Designing a minibinder against the Leptospira PIN toxin

The target was the PIN toxin from Leptospira, or possibly one domain of it: MKFFIDAQLPRSLVELFKKKKIEALHVEDLPNGNKTSDSEIVKYCDSNQYILVTKDFDFLDSFLLRKNPARLLIITTGNIKNRELLMLFDQFLSIIVEEFNHENWIEISNEGLIIHSDK

The starting design was a 66-residue minibinder: GKIEKLYEKLFKKILREEHKKVLKEVPGKEREKKNGFKARVISKDYMKILKKRVRKRLKKELKKLQ

Backbone model:
């Protein structure tokens, strides 16, 4: 199971995923880096079976309308410190990985973890 | 063009507003997880309800522009 972290999220998330032995890639690692277009990000994620991790509602819009990216982890907390974001991922990542075995849309909100079921 | 950008802006605004409303109106179930944490689980009916509301509201707003 692989996660793709977009430009608005810190590269330190990749290190947190690695510490938990979960594969992750940051958009900076692509040839065009942070200049990679939204459509290229979605195509890359879906072609390579990455779960897109983002704060950008444009990706949520695309997911809801066109079902691409195929799997989405959306962060809706608003503007929080990187330390706080890392703490949320440290708390939730094992559950998130478990749920993405059979779900496609998970949300990290100010009120906690929201799992959108396909059932 | 100008009209296409206005349509996209209106559509995104409506979608985000209805998403917030439907999340509050559709009851979720709490599911206890391995570490005792509870997650809110939302059924697949959410997408159906959301799409219906967005379509209805978008048609209404587009008629005002004609």
């Amino acid at each position: 199971m692989k996660f793709f972290i977009d430009a608005q999220l810190p590269r330190s998330l990749v290190e947190l995923f690695k510490k938990k032995k979960i594969e992750a890639l940051h958009v900076e690692d692509l040839p065009n880096g942070n200049k990679t277009s939204d459509s290229e990000i979605v195509k890359y994620c879906d072609s390579n079976q990455y779960i897109l991790v983002t704060k950008d509602f444009d990706f949520l819009d695309s997911f809801l309308l066109r079902k691409n990216p195929a799997r989405l982890l959306i962060i809706t907390t608003g503007n929080i410190k990187n330390r706080e974001l890392l703490m949320l991922f440290d708390q939730f990542l094992s559950i998130i990985v478990e749920e993405f075995n059979h779900e496609n849309w998970i949300e990290i909100s100010n009120e906690g973890l929201i799992i959108h079921s396909d059932k | 063009g100008k009209i296409e950008k206005l349509y996209e802006k209106l559509f995104k605004k409506i979608l985000r507003e209805e998403h917030k409303k439907v999340l509050k109106e559709v009851p979720g179930k709490e599911r206890e997880k391995k570490n005792g944490f509870k997650a809110r689980v939302i059924s697949k009916d959410y997408m159906k309800i959301l799409k219906k509301r967005v379509r209805k509201r978008l048609k209404k707003e587009l008629k005002k522009l004609q």

The binder's second strand paired with a target strand, with binder Arg40 and Ile42 making backbone hydrogen bonds along target Leu113, Ile115 and Ser117. Its first helix lay across the target helix running from Phe57 to Leu65, while its second met target Leu64, Trp105 and His116. From its first strand, Arg31 and Lys33 formed salt bridges with target Glu99.

All structures and outcomes here were computed, and binding was never measured.

1. Met47Lys was predicted to bind better than the starting design and became the current lead. In the binder's second helix, methionine had rested against target Leu64 and Trp105. Lysine kept both contacts, reached target Phe63 and formed a salt bridge with target Asp118. Its long carbon chain and charged tip probably suited a hydrophobic patch with an acid at its rim.

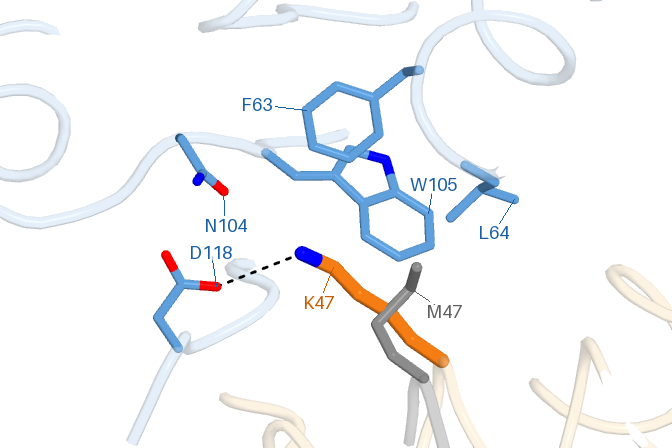
Met47Lys, with the old side chain in gray, the new one in orange and target residues, including Leu64, Trp105 and Asp118, in blue. Each close-up shows one of several predicted models, with close polar atoms joined by dashes; the discussion ignores those that don't recur across predictions.

2. Arg40Lys left predicted binding about the same and was not kept. This second-strand residue lost its salt bridge with target Glu111 but retained its backbone bonds to target Leu113 and Ile115. Binder Arg31 regained a bridge to target Glu99, absent since the first mutation, which may have compensated.

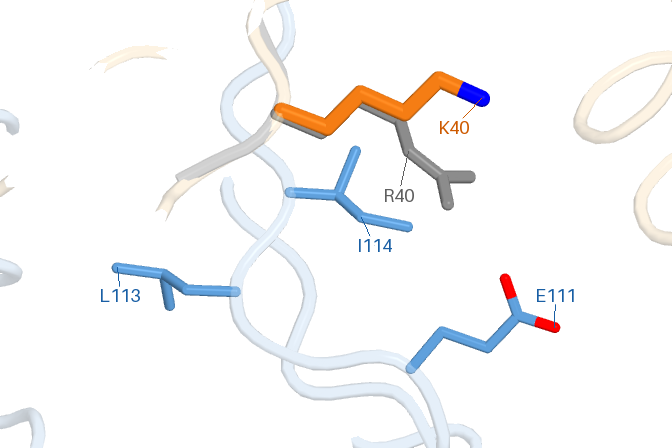
Arg40Lys beside target Glu111, Leu113 and Ile114.

3. Lys33Val was predicted to be harmless, and the current lead stood. On the first strand, valine still touched target Ile95 and added Phe92, but gave up the salt bridge with target Glu99. Binder Arg31 picked up that acid instead.

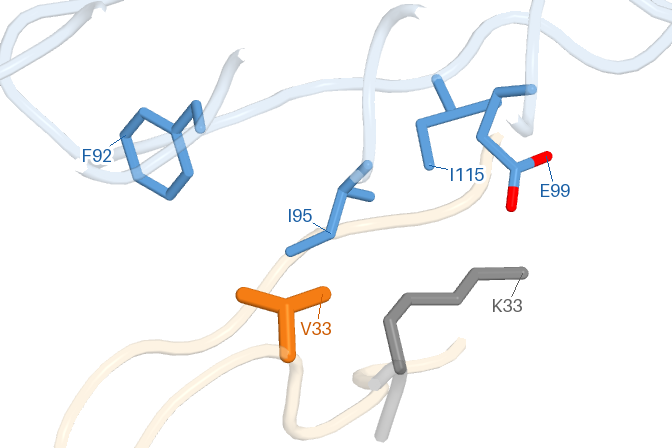
Lys33Val with target Phe92, Ile95 and Glu99.

4. Leu50Asp was expected to hurt binding badly. The leucine, in the second helix, had only grazed target Leu64, yet with aspartate the binder could not be placed reliably. So light a contact hardly explains the loss, though a charge here may have disturbed the binder's own packing.

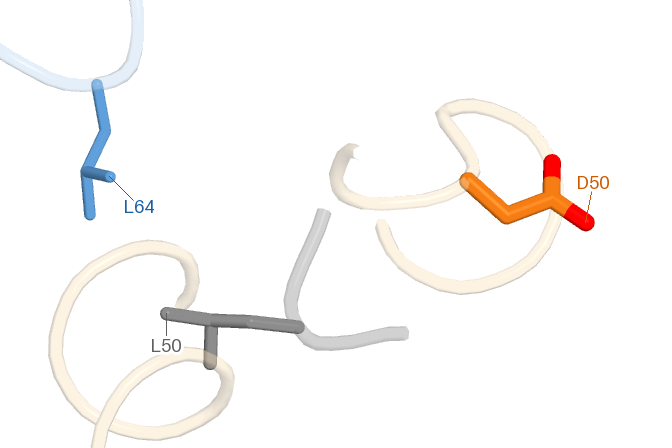
Leu50Asp near target Leu64, with the variant laid onto the earlier design's pose.

5. Val41Lys made little difference to predicted binding and was dropped. Like valine, lysine lay against target Ile115, and it also reached target Ser117 and formed salt bridges with Glu99 and Glu103. These gains were perhaps offset as binder Lys33 lost its bridge to target Glu99 and binder Ala39 lost contact with target Ile115.

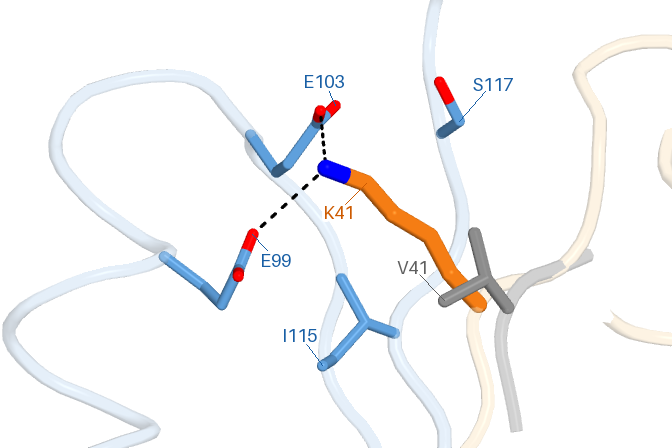
Val41Lys among target Glu99, Glu103, Ile115 and Ser117.

6. Lys47Leu was a far poorer predicted binder than the current lead. Lysine had lain across target Phe63, Leu64 and Trp105 while pairing with Asp118, and no dependable pose emerged without it. Branched and uncharged, leucine presumably lacked both the reach and the chemistry for this site.

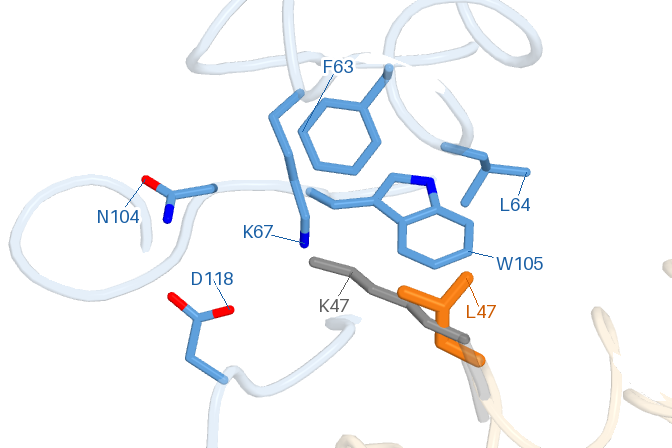
Lys47Leu with target Phe63, Leu64, Trp105 and Asp118.

7. Tyr46Glu was predicted to impair binding. From the second helix, tyrosine had leaned on target Trp105 and His116, whereas glutamate found no lasting partner. A flexible acid was probably a poor substitute for a broad ring against these aromatic side chains.

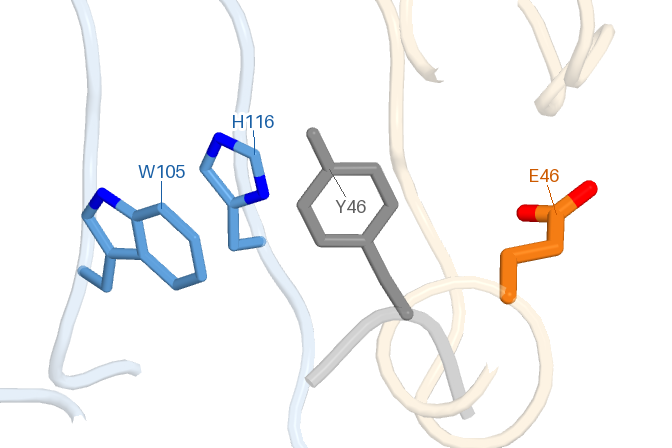
Tyr46Glu beside target Trp105 and His116.

8. Lys33Gly was expected neither to help nor to hurt, and was not carried forward. Removing the side chain erased its contacts with target Ile95 and Glu99. Binder Arg31 again paired with that glutamate, suggesting that the two basic residues could cover for each other.

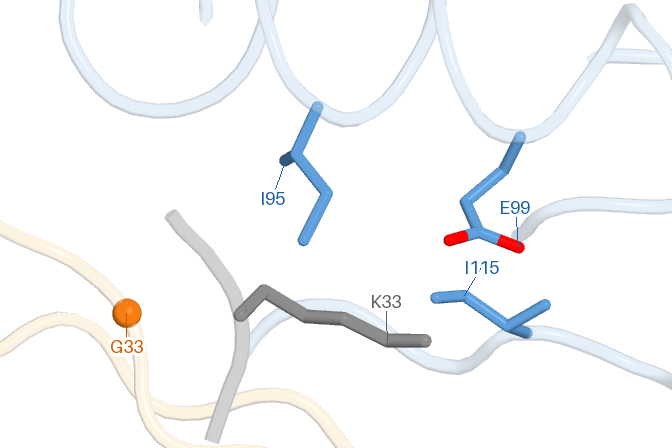
Lys33Gly with target Ile95, Glu99 and Ile115.

9. With Phe11Ile, predicted binding held steady and the current lead stayed. Phenylalanine in the first helix had sat against target Leu65, which isoleucine only brushed. That hydrophobic contact apparently contributed little.

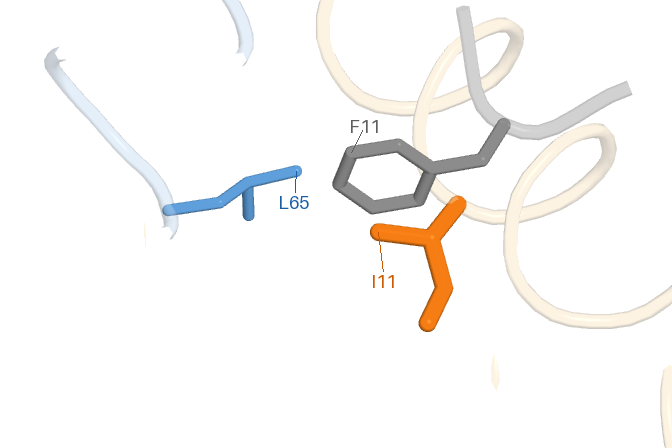
Phe11Ile next to target Leu65.

10. Tyr46Asp was predicted to bind worse. Like glutamate, aspartate lost the ring's contacts with target Trp105 and His116. The first helix also shed contacts, including a hydrogen bond from binder His19 to target Glu107. Both acids thus pointed to a preference for tyrosine's packing surface.

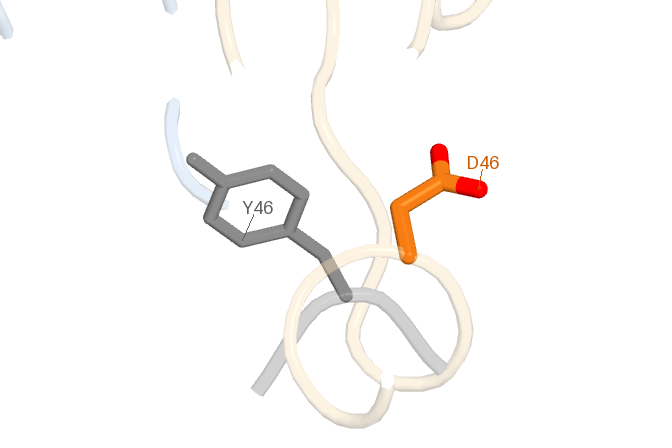
Tyr46Asp, with the old binder laid onto the new pose.

11. His19Ile was predicted to be very harmful. This first-helix histidine had nestled against target Leu60 and Trp105 and hydrogen-bonded to Glu107, and its replacement left the binder's placement uncertain. Isoleucine offers neither a flat ring nor a polar group, and either might have mattered.

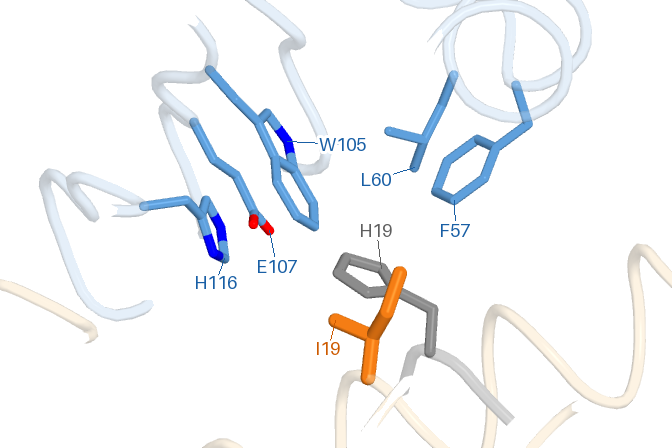
His19Ile among target Phe57, Leu60, Trp105 and Glu107.

12. Val41Thr came out about even in predicted binding and was set aside. Threonine, similar to valine in shape but more polar, only skimmed target Ile115 and Ser117. Some neighboring contacts disappeared, perhaps balanced by a new backbone bond between binder Lys38 and target Leu113.

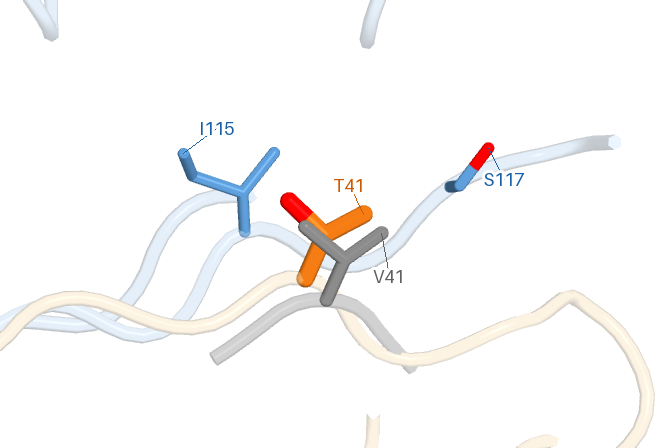
Val41Thr beside target Ile115 and Ser117.

13. Phe11Lys was predicted to improve binding, and it joined Met47Lys in the current lead. The residue exchanged its contact with target Leu65 for packing and a salt bridge with target Asp61. This pairing seemingly outweighed two possible repulsions, with the new lysine near target Arg66 and binder Glu8 near target Asp61.

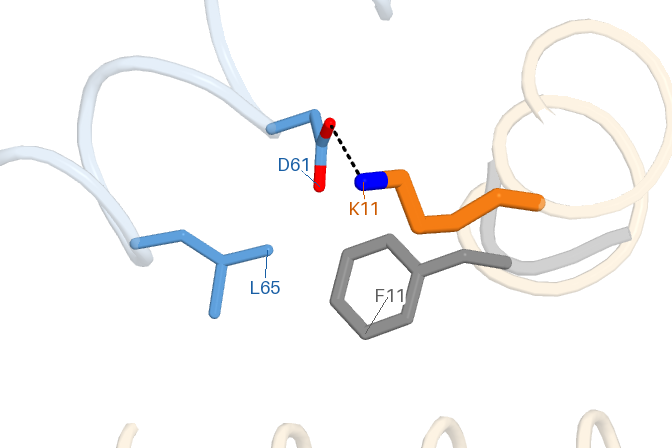
Phe11Lys with target Asp61 and Leu65.

14. Lys38Pro gave a poorer predicted binder. Lysine had made no consistent contact, while proline touched target Phe92 and made a backbone bond with target Leu113. However, binder Arg40 lost its packing against target Ile114, and binder Lys33 its bridge to target Glu99. Proline's rigid ring may have strained the second strand.

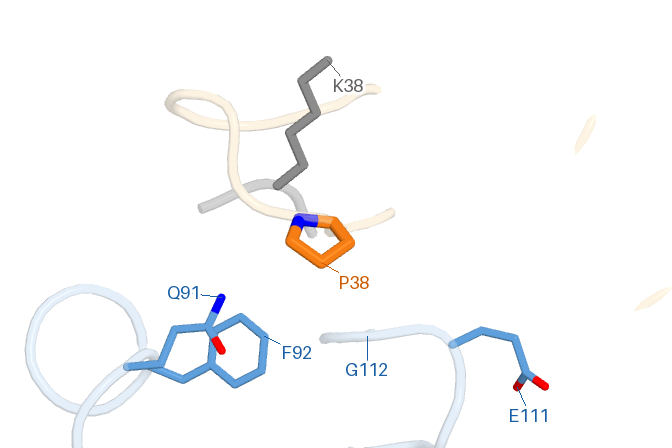
Lys38Pro near target Gln91, Phe92 and Glu111, with the old binder laid onto the new pose.

15. Lys47Met, a return to the starting residue, was predicted to bind much worse. Methionine still met target Leu64 and Trp105 but lost Phe63 and Asp118. The binder shifted, and its Lys11 parted from target Asp61. Together with the leucine result, this suggested that the charged tip of binder Lys47 helped anchor the pose.

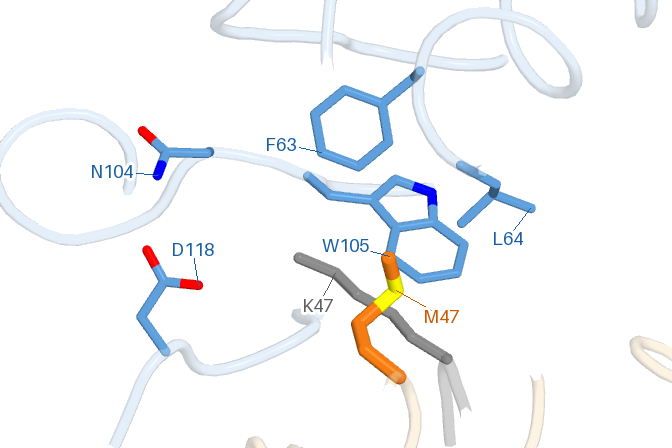
Lys47Met with target Phe63, Leu64, Trp105 and Asp118.

16. Lys44Ile was expected to hurt severely. Early in the second helix, lysine had made a backbone bond with target Ser117 and lain along Asp118 and Lys119. The variant docked differently, with isoleucine meeting target Leu88, Gln91 and Glu111. A branched hydrophobic residue may have been ill suited to the target's polar tail.

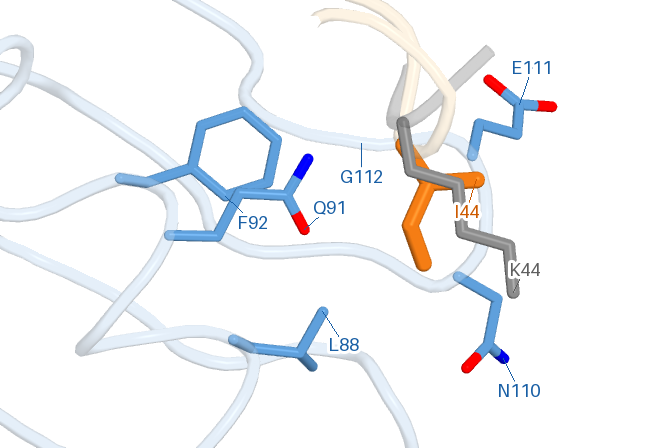
Lys44Ile near target Leu88, Gln91 and Glu111, with the old binder laid onto the new pose.

17. Leu15Gly was predicted to impair binding greatly. Leucine had fitted against target Phe57, Leu60 and Asp61, and glycine held none of these contacts. The bridge from binder Lys11 to target Asp61 also vanished. Glycine probably left a gap and may have loosened the first helix.

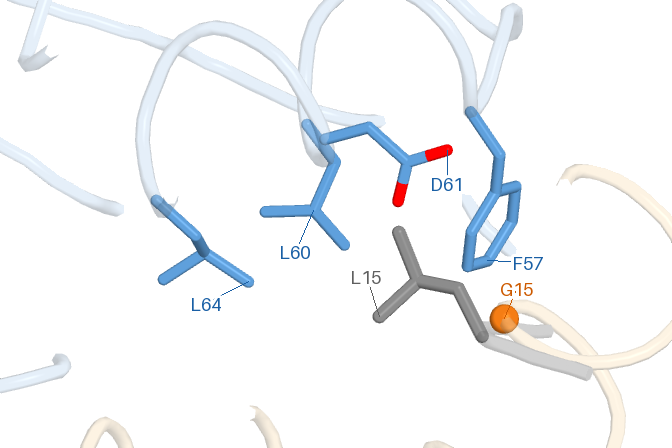
Leu15Gly facing target Phe57, Leu60, Asp61 and Leu64.

18. Ile42Gln was a far better predicted binder and became the current lead. Glutamine preserved the backbone bonds to target Ile115 and Ser117 but packed against target His116 instead of Ile114. Elsewhere, binder Arg40 gained a salt bridge with target Glu111, and binder His19 lost contact with target Trp105. A polar amide may have suited the neighboring histidine, though these changes do not fully explain so large a gain.

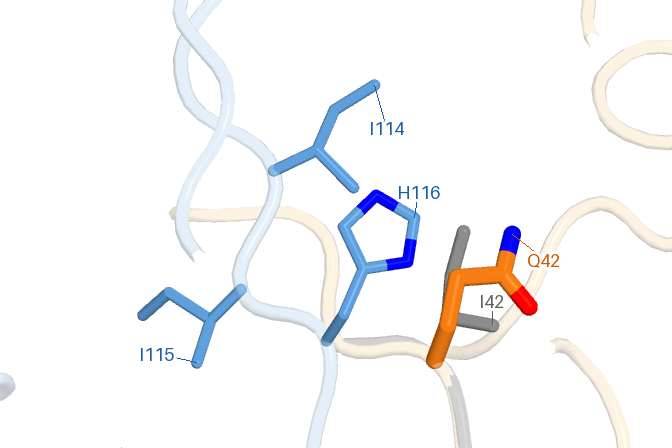
Ile42Gln alongside target Ile114, Ile115 and His116.

19. Lys33Ala was predicted to be neutral and was not adopted. Alanine stayed against target Ile95 but lost Glu99, which once more paired with binder Arg31. As with valine and glycine, the lysine appeared dispensable.

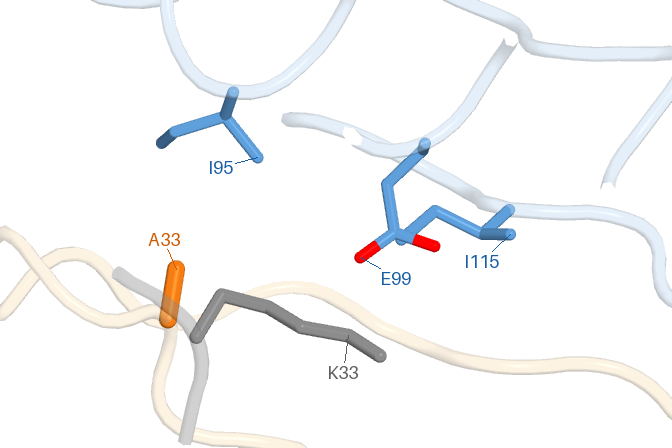
Lys33Ala with target Ile95, Glu99 and Ile115.

The best design, Phe11Lys + Ile42Gln + Met47Lys, had a confidently modelled interface and was predicted to bind far better than the start: GKIEKLYEKLKKKILREEHKKVLKEVPGKEREKKNGFKARVQSKDYKKILKKRVRKRLKKELKKLQ

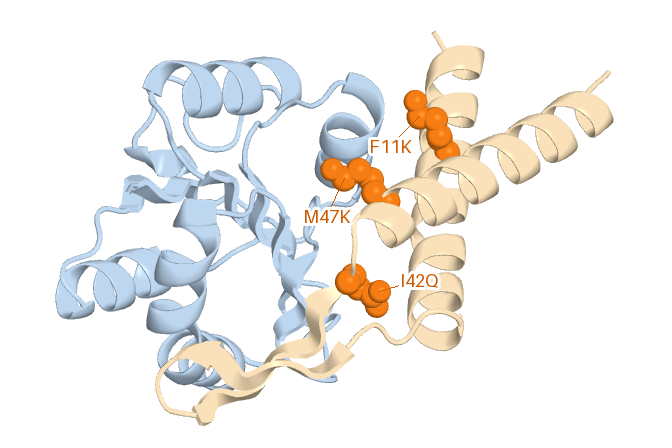
The final complex, with the target in pale blue, the binder in pale orange and the side chains changed from the start as orange spheres.

The predictions favored a binder strand paired with the target backbone from Leu113 to Ser117, with glutamine rather than isoleucine at binder position 42. In the binder's first helix, they favored Lys11 beside target Asp61, hydrophobic Leu15 against target Phe57 and Leu60, and His19 hydrogen-bonded to target Glu107. In its second helix, they favored Lys44 along the target's tail, aromatic Tyr46 against target Trp105 and His116, and Leu50 by target Leu64. Binder position 47 did best with lysine, which could cross the hydrophobic patch and still pair with target Asp118.

Binder positions 33 and 41 tolerated every replacement tried, and position 40 accepted either basic residue. The binder changes to avoid, according to the predictions, were acids at 46 or 50, glycine at 15, proline at 38, and hydrophobic replacements for His19, Lys44 or Lys47.